Mutations in an antibody Fv against a Cro/CI family regulator

The target is a Cro/CI family transcriptional regulator from Anaerofustis: MKIIRKGGVKMQLRDSLNRRIVELCDERGLSINKLANMSAIPPTTVYSMFDGKCGNPSFKTIKMICDSLDMDIKDFFDSELFINLEKGFK

The starting Fv, numbered sequentially along each chain, is: VH: EVQLVQSGAEVKKPGESLKISCKGSGYDSTKYPIGWVRQMPGKGLEWMGYIFPGINFARYSEKFKVQVTISADKSISTAYLQWSSLKASDTAMYYCARIGESPEGRFSLSVWGQGTLVTVSS VL: DIVMTQTPLSLSVTPGQPASISCRSSQSLVNIAGDNMLHWYLQKPGQSPQLLIYEASNRASGVPDRFSGSGSGTDFTLKISRVEAEDVGVYYCMQTRVLPFTFGQGTKVEIK

Computed backbone of the complex, before any changes:
């Protein structure tokens, strides 16, 4: 796992997405599992995000999370976590 | 059986570094966050922060953010609490605890380590 | 930070009698899912804390049914229907609605 540091190693998209989801849960007093249930996301999808293995959630999954939290997609990405990400060559 | 076993008591001098450990067993350590709680002598419980070991991501109480480092090594199911330069005011009992997930109690501290007494004196 | 206020801070109880501990928060502890993010712990003399009640009213595994929790929002109560010698210790409420998580000051329960 990579940590954003100014002038240092850039974060990968999956790491920033995972951290943003944790932030949003903390702000709302939700566990990750509770958010998944609220969003109709399969538990296996959620667990794989946090066991340290590679995998980005689909954009649809992010939209479902935003809908559960009654937030706009733009606000999901309104975070320092998404600044200067490592370039994606998938 | 789910257990958290912490490293032994420490007696240190101001300015020294220290890293204490919390080893989990009986469960998949990547599925549960581990929290750290301080109890100063004769005082109540105080939240320090937690870590998601599977992604080595820690969140801190602002009070402790610059005082300690919380880290984990998922390959050995162990979380750590670390000081770069101890102060006498760091004298306390330090507990680790597993943070529960649904259905077993969301964000409750369901399993506790036995504690690590850290004494910092000249 | 959410301030958690426990009353009383000390309680001396005759064995077999009931006990009640109050915990009040400076803000609502209800999350967007409707759960009360309030938990109770007992720290027996010389021991680590142990979870008694999670989410206001749910008994943790192995906790006797003489322990019950109630309340919502900002006002919560832990009741012990019949205090036993093994119930001696310090009881803490803890909120996990907002970081940083915070504990009440503790309520020391003794047998008289």
């Amino acid at each position: 796992m990579k940590i954003i540091r100014k002038g240092g190693v850039k974060m990968q998209l999956r790491d920033s997405l995972n951290r943003r989801i944790v932030e949003l849960c903390d702000e709302r007093g939700l566990s990750i599992n509770k958010l998944a249930n609220m969003s109709a996301i399969p538990p296996t999808t959620v667990y794989s995000m946090f066991d340290g293995k590679c995998g980005n959630p689909s954009f649809k999954t992010i939209k479902m999370i935003c809908d559960s939290l009654d937030m706009d997609i733009k606000d999901f990405f309104d975070s320092e976590l998404f600044i200067n990400l490592e370039k994606g060559f998938k | 059986e789910v257990q958290l076993v912490q490293s032994g008591a420490e007696v240190k001098k101001p300015g020294e570094s220290l890293k204490i450990s919390c080893k989990g067993s009986g469960y998949d350590s990547t599925k549960y966050p581990i929290g750290w709680v301080r109890q100063m002598p004769g005082k109540g419980l105080e939240w320090m922060g937690y870590i998601f070991p599977g992604i080595n991501f820690a969140r801190y109480s602002e009070k402790f953010k610059v005082q300690v480092t919380i880290s984990a090594d998922k390959s050995i199911s162990t979380a750590y609490l670390q000081w770069s330069s101890l102060k006498a005011s760091d004298t306390a009992m330090y507990y680790c605890a597993r943070i529960g997930e649904s259905p077993e109690g969301r964000f409750s501290l369901s399993v506790w380590g036995q504690g690590t007494l850290v004494t910092v004196s000249s | 930070d959410i301030v958690m206020t426990q009353t009383p801070l000390s309680l001396s109880v005759t064995p077999g009698q009931p006990a009640s501990i109050s915990c009040r928060s400076s803000q609502s502890l209800v999350n967007i899912a409707g759960d009360n993010m309030l938990h109770w712990y007992l720290q027996k003399p010389g021991q680590s804390p142990q979870l008694l009640i999670y989410e206001a009213s749910n008994r943790a595994s192995g906790v006797p049914d003489r322990f019950s929790g109630s309340g919502s929002g900002t006002d919560f109560t832990l009741k012990i229907s019949r205090v036993e010698a093994e119930d001696v210790g310090v009881y803490y409420c803890m909120q996990t609605r907002v970081l940083p998580f915070t504990f009440g000051q503790g309520t020391k329960v003794e047998i008289k």

Every structure and binding outcome here is a computer prediction, and none is a measurement.

We begin with heavy R59Y + light I32V. In the starting design, our first template, heavy R59 in CDR-H2 forms a salt bridge with target D26, and light I32 in CDR-L1 rests against target R28, L30 and M38. The variant is predicted to bind far worse, and it has no reliable pose to inspect. Losing the charge or trimming the hydrophobic side chain could each be responsible.

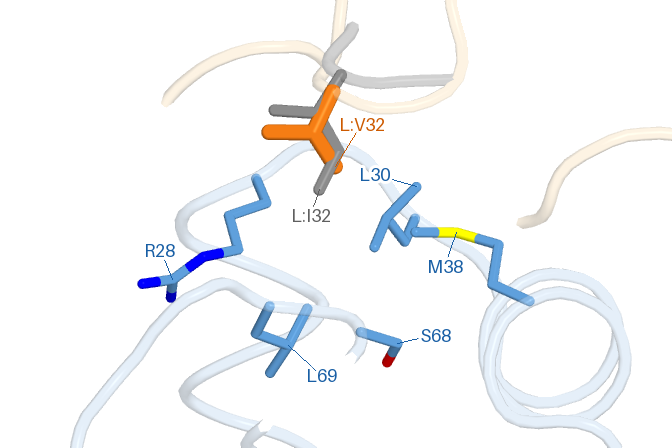
Light I32V is shown with the old side chain in gray, the new one in orange, and target R28, L30, M38 and L69 in blue. Dashes in these pictures mark polar contacts in a single prediction; some don't hold up in repeat predictions, and the text doesn't count them.

Next comes heavy R106Y + light N31F. Heavy R106, in CDR-H3, lies near the like charge of target K34, while light N31, in CDR-L1, hydrogen bonds to the backbone of target G29. The calculation strongly disfavors the pair and leaves its placement uncertain. Any relief of repulsion may be outweighed by phenylalanine's inability to make that hydrogen bond.

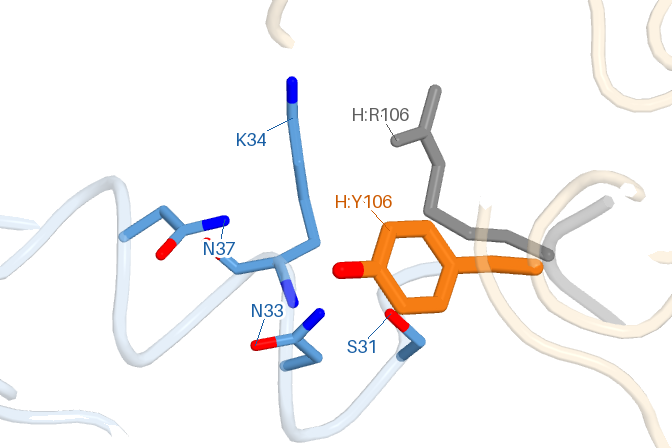
Heavy R106Y is overlaid on the template's pose beside target N33, K34 and N37.

Now consider heavy T30R + Y50S. Heavy T30 in CDR-H1 touches target D51, and heavy Y50 in CDR-H2 hydrogen bonds to target D26. These mutations are predicted to be tolerated, with no gain, so the template stays. The arginine still touches D51, but the serine has no lasting contact. The tyrosine's bond seems dispensable, unless the arginine compensates for it.

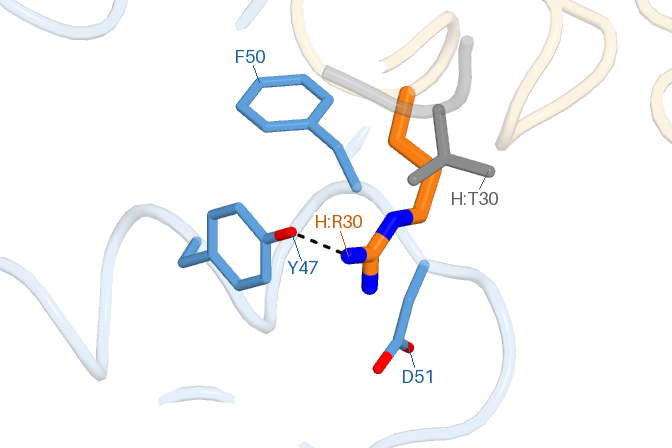
Heavy T30R appears with target Y47, F50 and D51.

Heavy F57N replaces a CDR-H2 ring that lies against target R19 and V22. This variant ranks far lower, and no dependable complex emerges. A small polar amide probably cannot cover the valine and the arginine's aliphatic stem as the ring does.

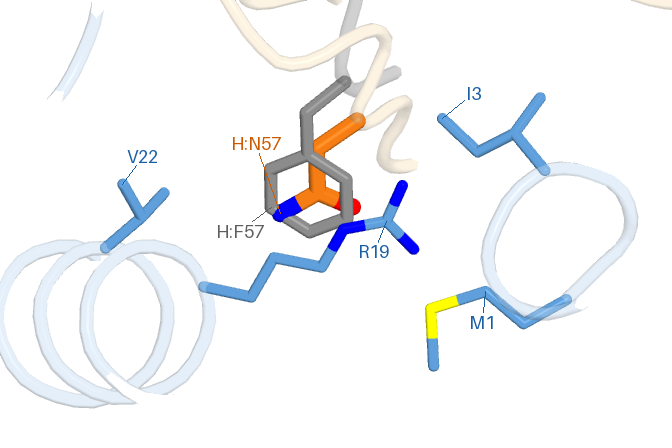
Heavy F57N is drawn near target I3, R19 and V22.

Light N31W changes, on its own, the asparagine bonded to the backbone of target G29. It is predicted to be severely damaging. The pose is too uncertain to read, but both aromatic substitutions here suggest that a small hydrogen-bonding side chain suits this close approach to the backbone.

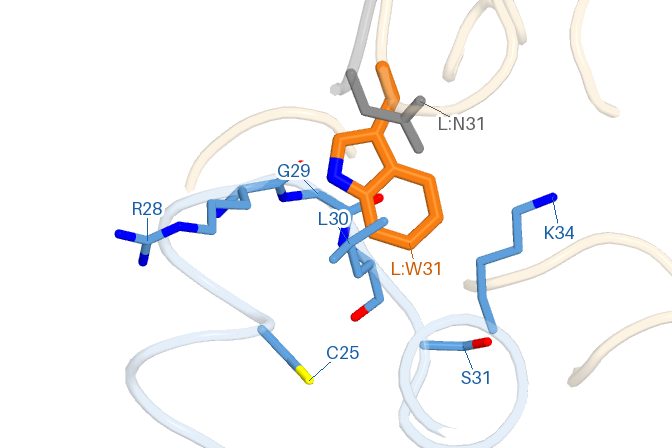
Light N31W is overlaid on the template's pose beside target R28, G29 and L30.

Still on the starting design, we turn to heavy P33K + E101D. Heavy P33 in CDR-H1 has no consistent contact, and heavy E101 in CDR-H3 only grazes target S31, I32 and N33. The variant is predicted to bind far better and becomes the template. The lysine forms a salt bridge with target D26. The aspartate hydrogen bonds to target S31 and the backbone of N33, and heavy I55 gains contact with target R19. The shorter acid plausibly fits the start of a target helix, where free backbone NH groups welcome a negative charge, but we cannot divide the credit between the two mutations.

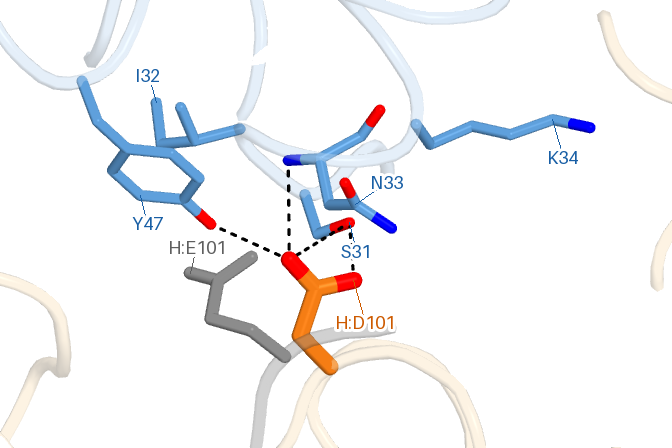
Heavy E101D is shown with target S31, I32 and N33.

Heavy K33R + F57R alters the lysine paired with target D26 and the ring that now contacts target R19, V22 and E23. It ranks far below the template. Heavy R33 keeps the salt bridge, whereas heavy R57 puts a positive charge beside target R19. That repulsion, along with the missing ring, is the likelier cause.

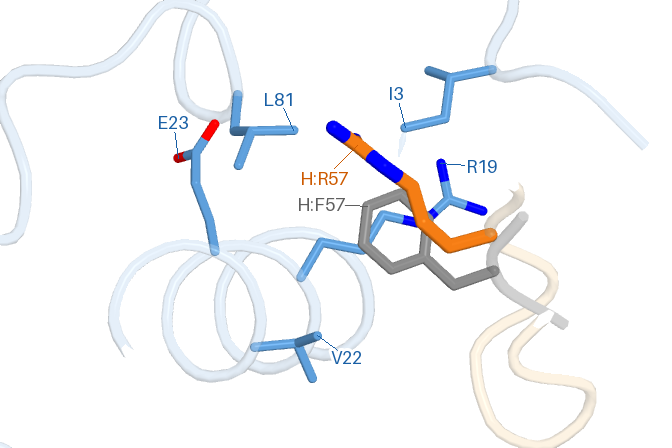
Heavy F57R appears beside target R19, V22 and E23.

Heavy G54I adds a side chain in CDR-H2, where glycine makes a backbone hydrogen bond with the backbone of target G52. The mutation is favored by the calculation, and we carry it forward. The isoleucine settles against target F50 and D51, and neighboring heavy I55 picks up target V22. Burying more nonpolar surface likely explains the gain.

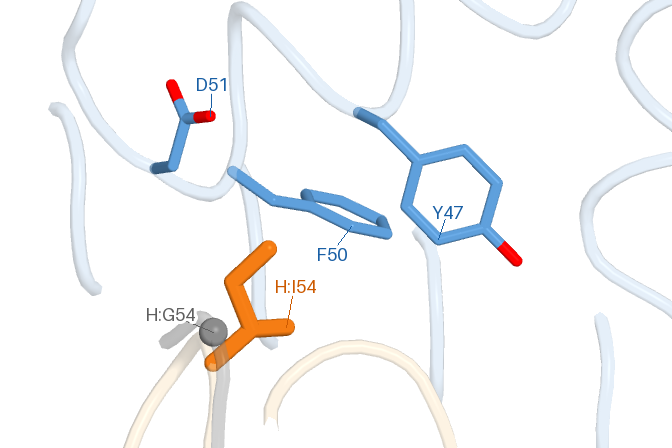
Heavy G54I is drawn with target Y47, F50 and D51.

Heavy F57Y puts a hydroxyl on the ring facing target R19, V22 and E23. Predicted binding is essentially unchanged, and the template keeps phenylalanine. Tyrosine preserves those contacts and hydrogen bonds to E23, while heavy Y60 reaches target K2. The new bond may only repay the cost of displacing water.

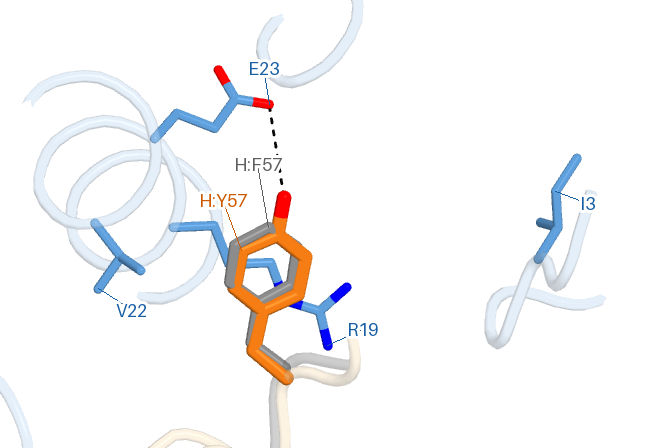
Heavy F57Y is shown among target I3, R19, V22 and E23.

In CDR-L1, light D35T replaces an aspartate that just brushes target K34. It ranks level with the template and is not kept. The threonine makes no persistent contact, so the acid apparently contributes little in this template.

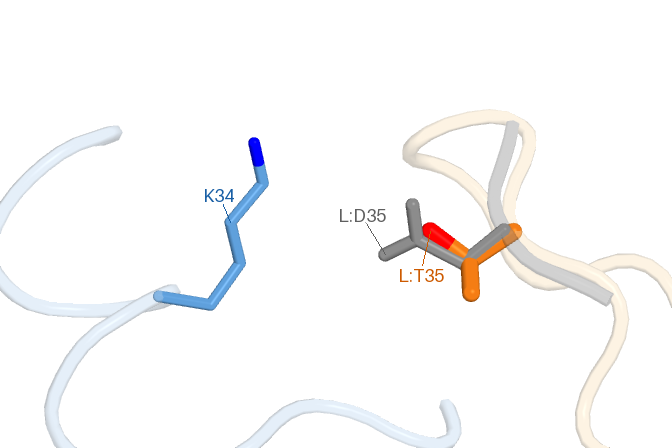
Light D35T appears with target K34.

In the same loop, light A33V enlarges a residue in marginal contact with target L30 and K34. The calculation is indifferent, and alanine stays. Valine does fit against target L30, K34 and M38, and light I32 gains target R28. The contacts do not explain why this brings no benefit.

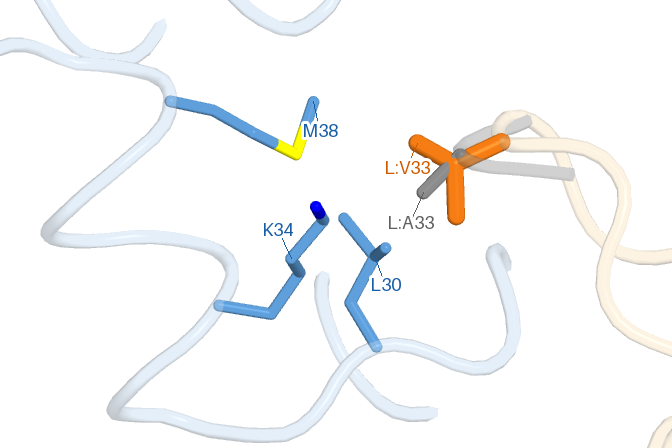
Light A33V is drawn beside target L30, K34 and M38.

Heavy F107R exchanges a CDR-H3 ring lying along the target loop of G29, L30 and S31. It is predicted to be advantageous and joins the template. Arginine keeps those contacts, hydrogen bonds to the backbone of target G29 and L30, and forms a salt bridge with target D26. Nearby, the hydrogen bonds of heavy D101 shift somewhat, heavy S102 meets target N33, and light I32 meets target L69. A long cationic side chain probably suits backbone carbonyls and a neighboring acid better than a ring does.

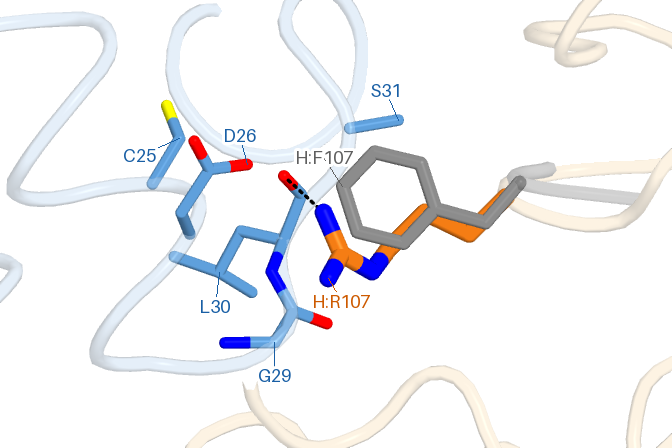
Heavy F107R is shown with target D26, G29, L30 and S31.

Heavy I55W + light I32A enlarges one isoleucine and shrinks another. The heavy one, in CDR-H2, touches target N18, R19, V22 and F50, and the light one touches target L30, M38 and L69. This variant is heavily disfavored. Tryptophan reaches target M49 but gives up V22, while alanine gains a backbone bond with target R28 but loses M38 and L69. Either loss of hydrophobic fit could account for the drop.

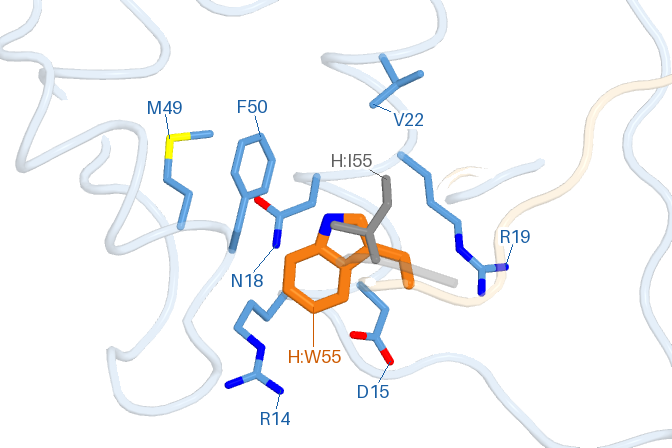
Heavy I55W appears among target N18, R19, V22, M49 and F50.

Heavy F57W offers a larger ring where phenylalanine meets target R19, V22 and E23. It is predicted to be tolerated, without displacing the template. Tryptophan touches the same residues, although hydrogen bonds from heavy N56 to target R19 and from heavy R107 to target G29 disappear. Aromatic character seems to matter more here than ring size.

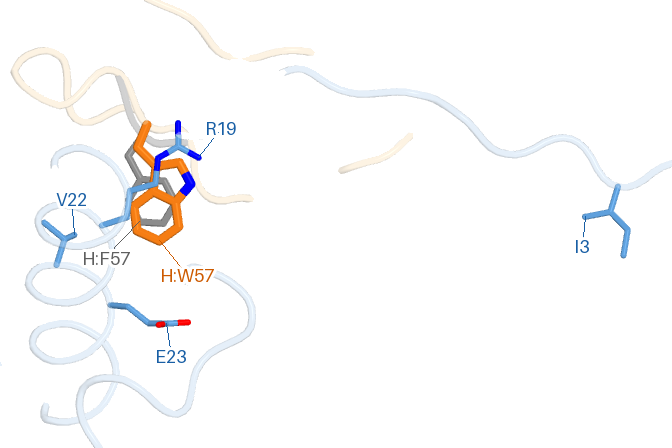
Heavy F57W is drawn with target R19, V22 and E23.

Heavy S102D introduces an acid in CDR-H3, where serine leans on target N33. The ranking hardly moves, and serine is retained. Aspartate makes the same contact, and its charge appears to find no partner.

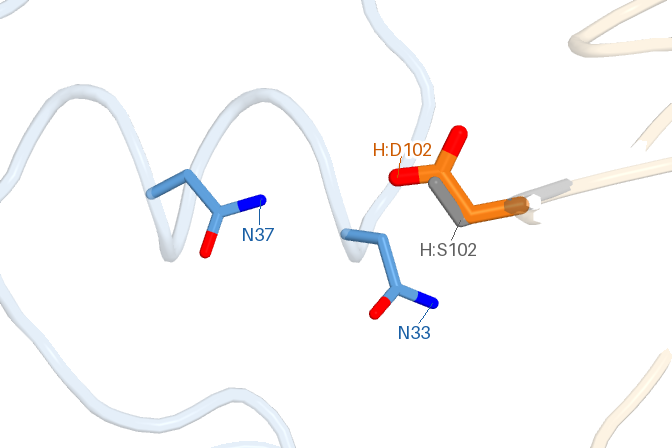
Heavy S102D is shown near target N33 and N37.

Light V98Q changes a CDR-L3 residue at the very edge of target D26. The variant is predicted to bind about as well as the template, which we keep. Glutamine likewise only skims D26, suggesting that this position is peripheral.

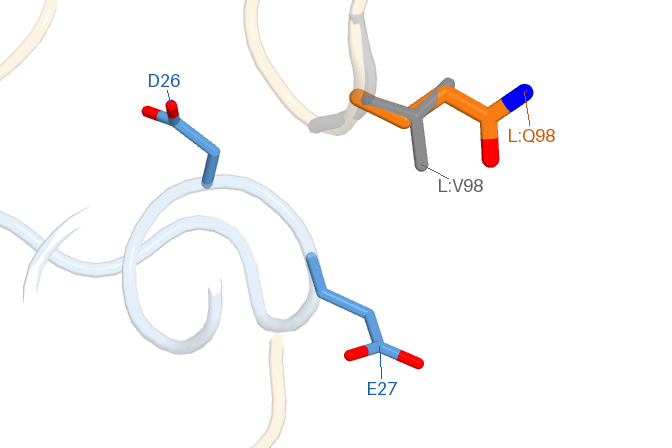
Light V98Q appears with target D26 and E27.

The best design overall carries heavy P33K + G54I + E101D + F107R and ranks far higher than the start, with a confidently modelled interface: VH: EVQLVQSGAEVKKPGESLKISCKGSGYDSTKYKIGWVRQMPGKGLEWMGYIFPIINFARYSEKFKVQVTISADKSISTAYLQWSSLKASDTAMYYCARIGDSPEGRRSLSVWGQGTLVTVSS VL: DIVMTQTPLSLSVTPGQPASISCRSSQSLVNIAGDNMLHWYLQKPGQSPQLLIYEASNRASGVPDRFSGSGSGTDFTLKISRVEAEDVGVYYCMQTRVLPFTFGQGTKVEIK

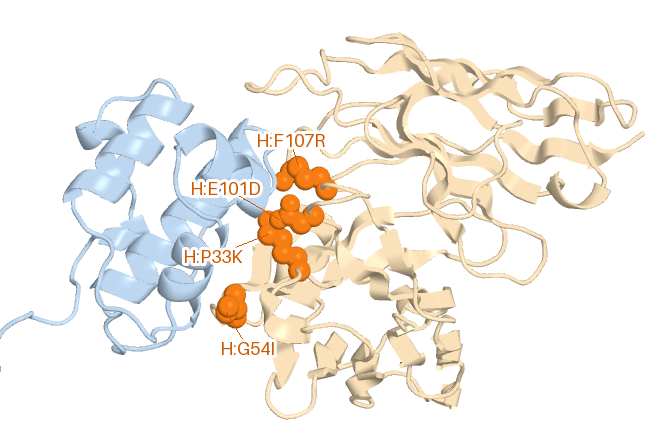
The whole final complex has the target in pale blue, the binder in pale orange, and the side chains that differ from the start as orange spheres.

So what does this target want from a binder? The predictions favor positive charge around target D26, supplied by heavy K33, R59 and R107. Along target G29 to N33 they favor side chains that can hydrogen bond to the backbone: arginine at heavy 107, a small amide at light 31 and a short acid at heavy 101, though that acid's benefit is seen only together with heavy K33.

They also favor nonpolar cover for target R19, V22 and F50, with isoleucines at heavy 54 and 55 beside heavy F52, and an aromatic ring at heavy 57. Light I32 similarly covers target L30, M38 and L69. The support for keeping heavy I55, heavy R59 and light I32 comes only from their contacts and from paired mutations.

The calculation argues against a small polar residue at heavy 57, probably against a positive one there too, and against a bulky ring at light 31. The substitutions tried at heavy 102 and at light 33, 35 and 98 make little predicted difference, even where they add contact.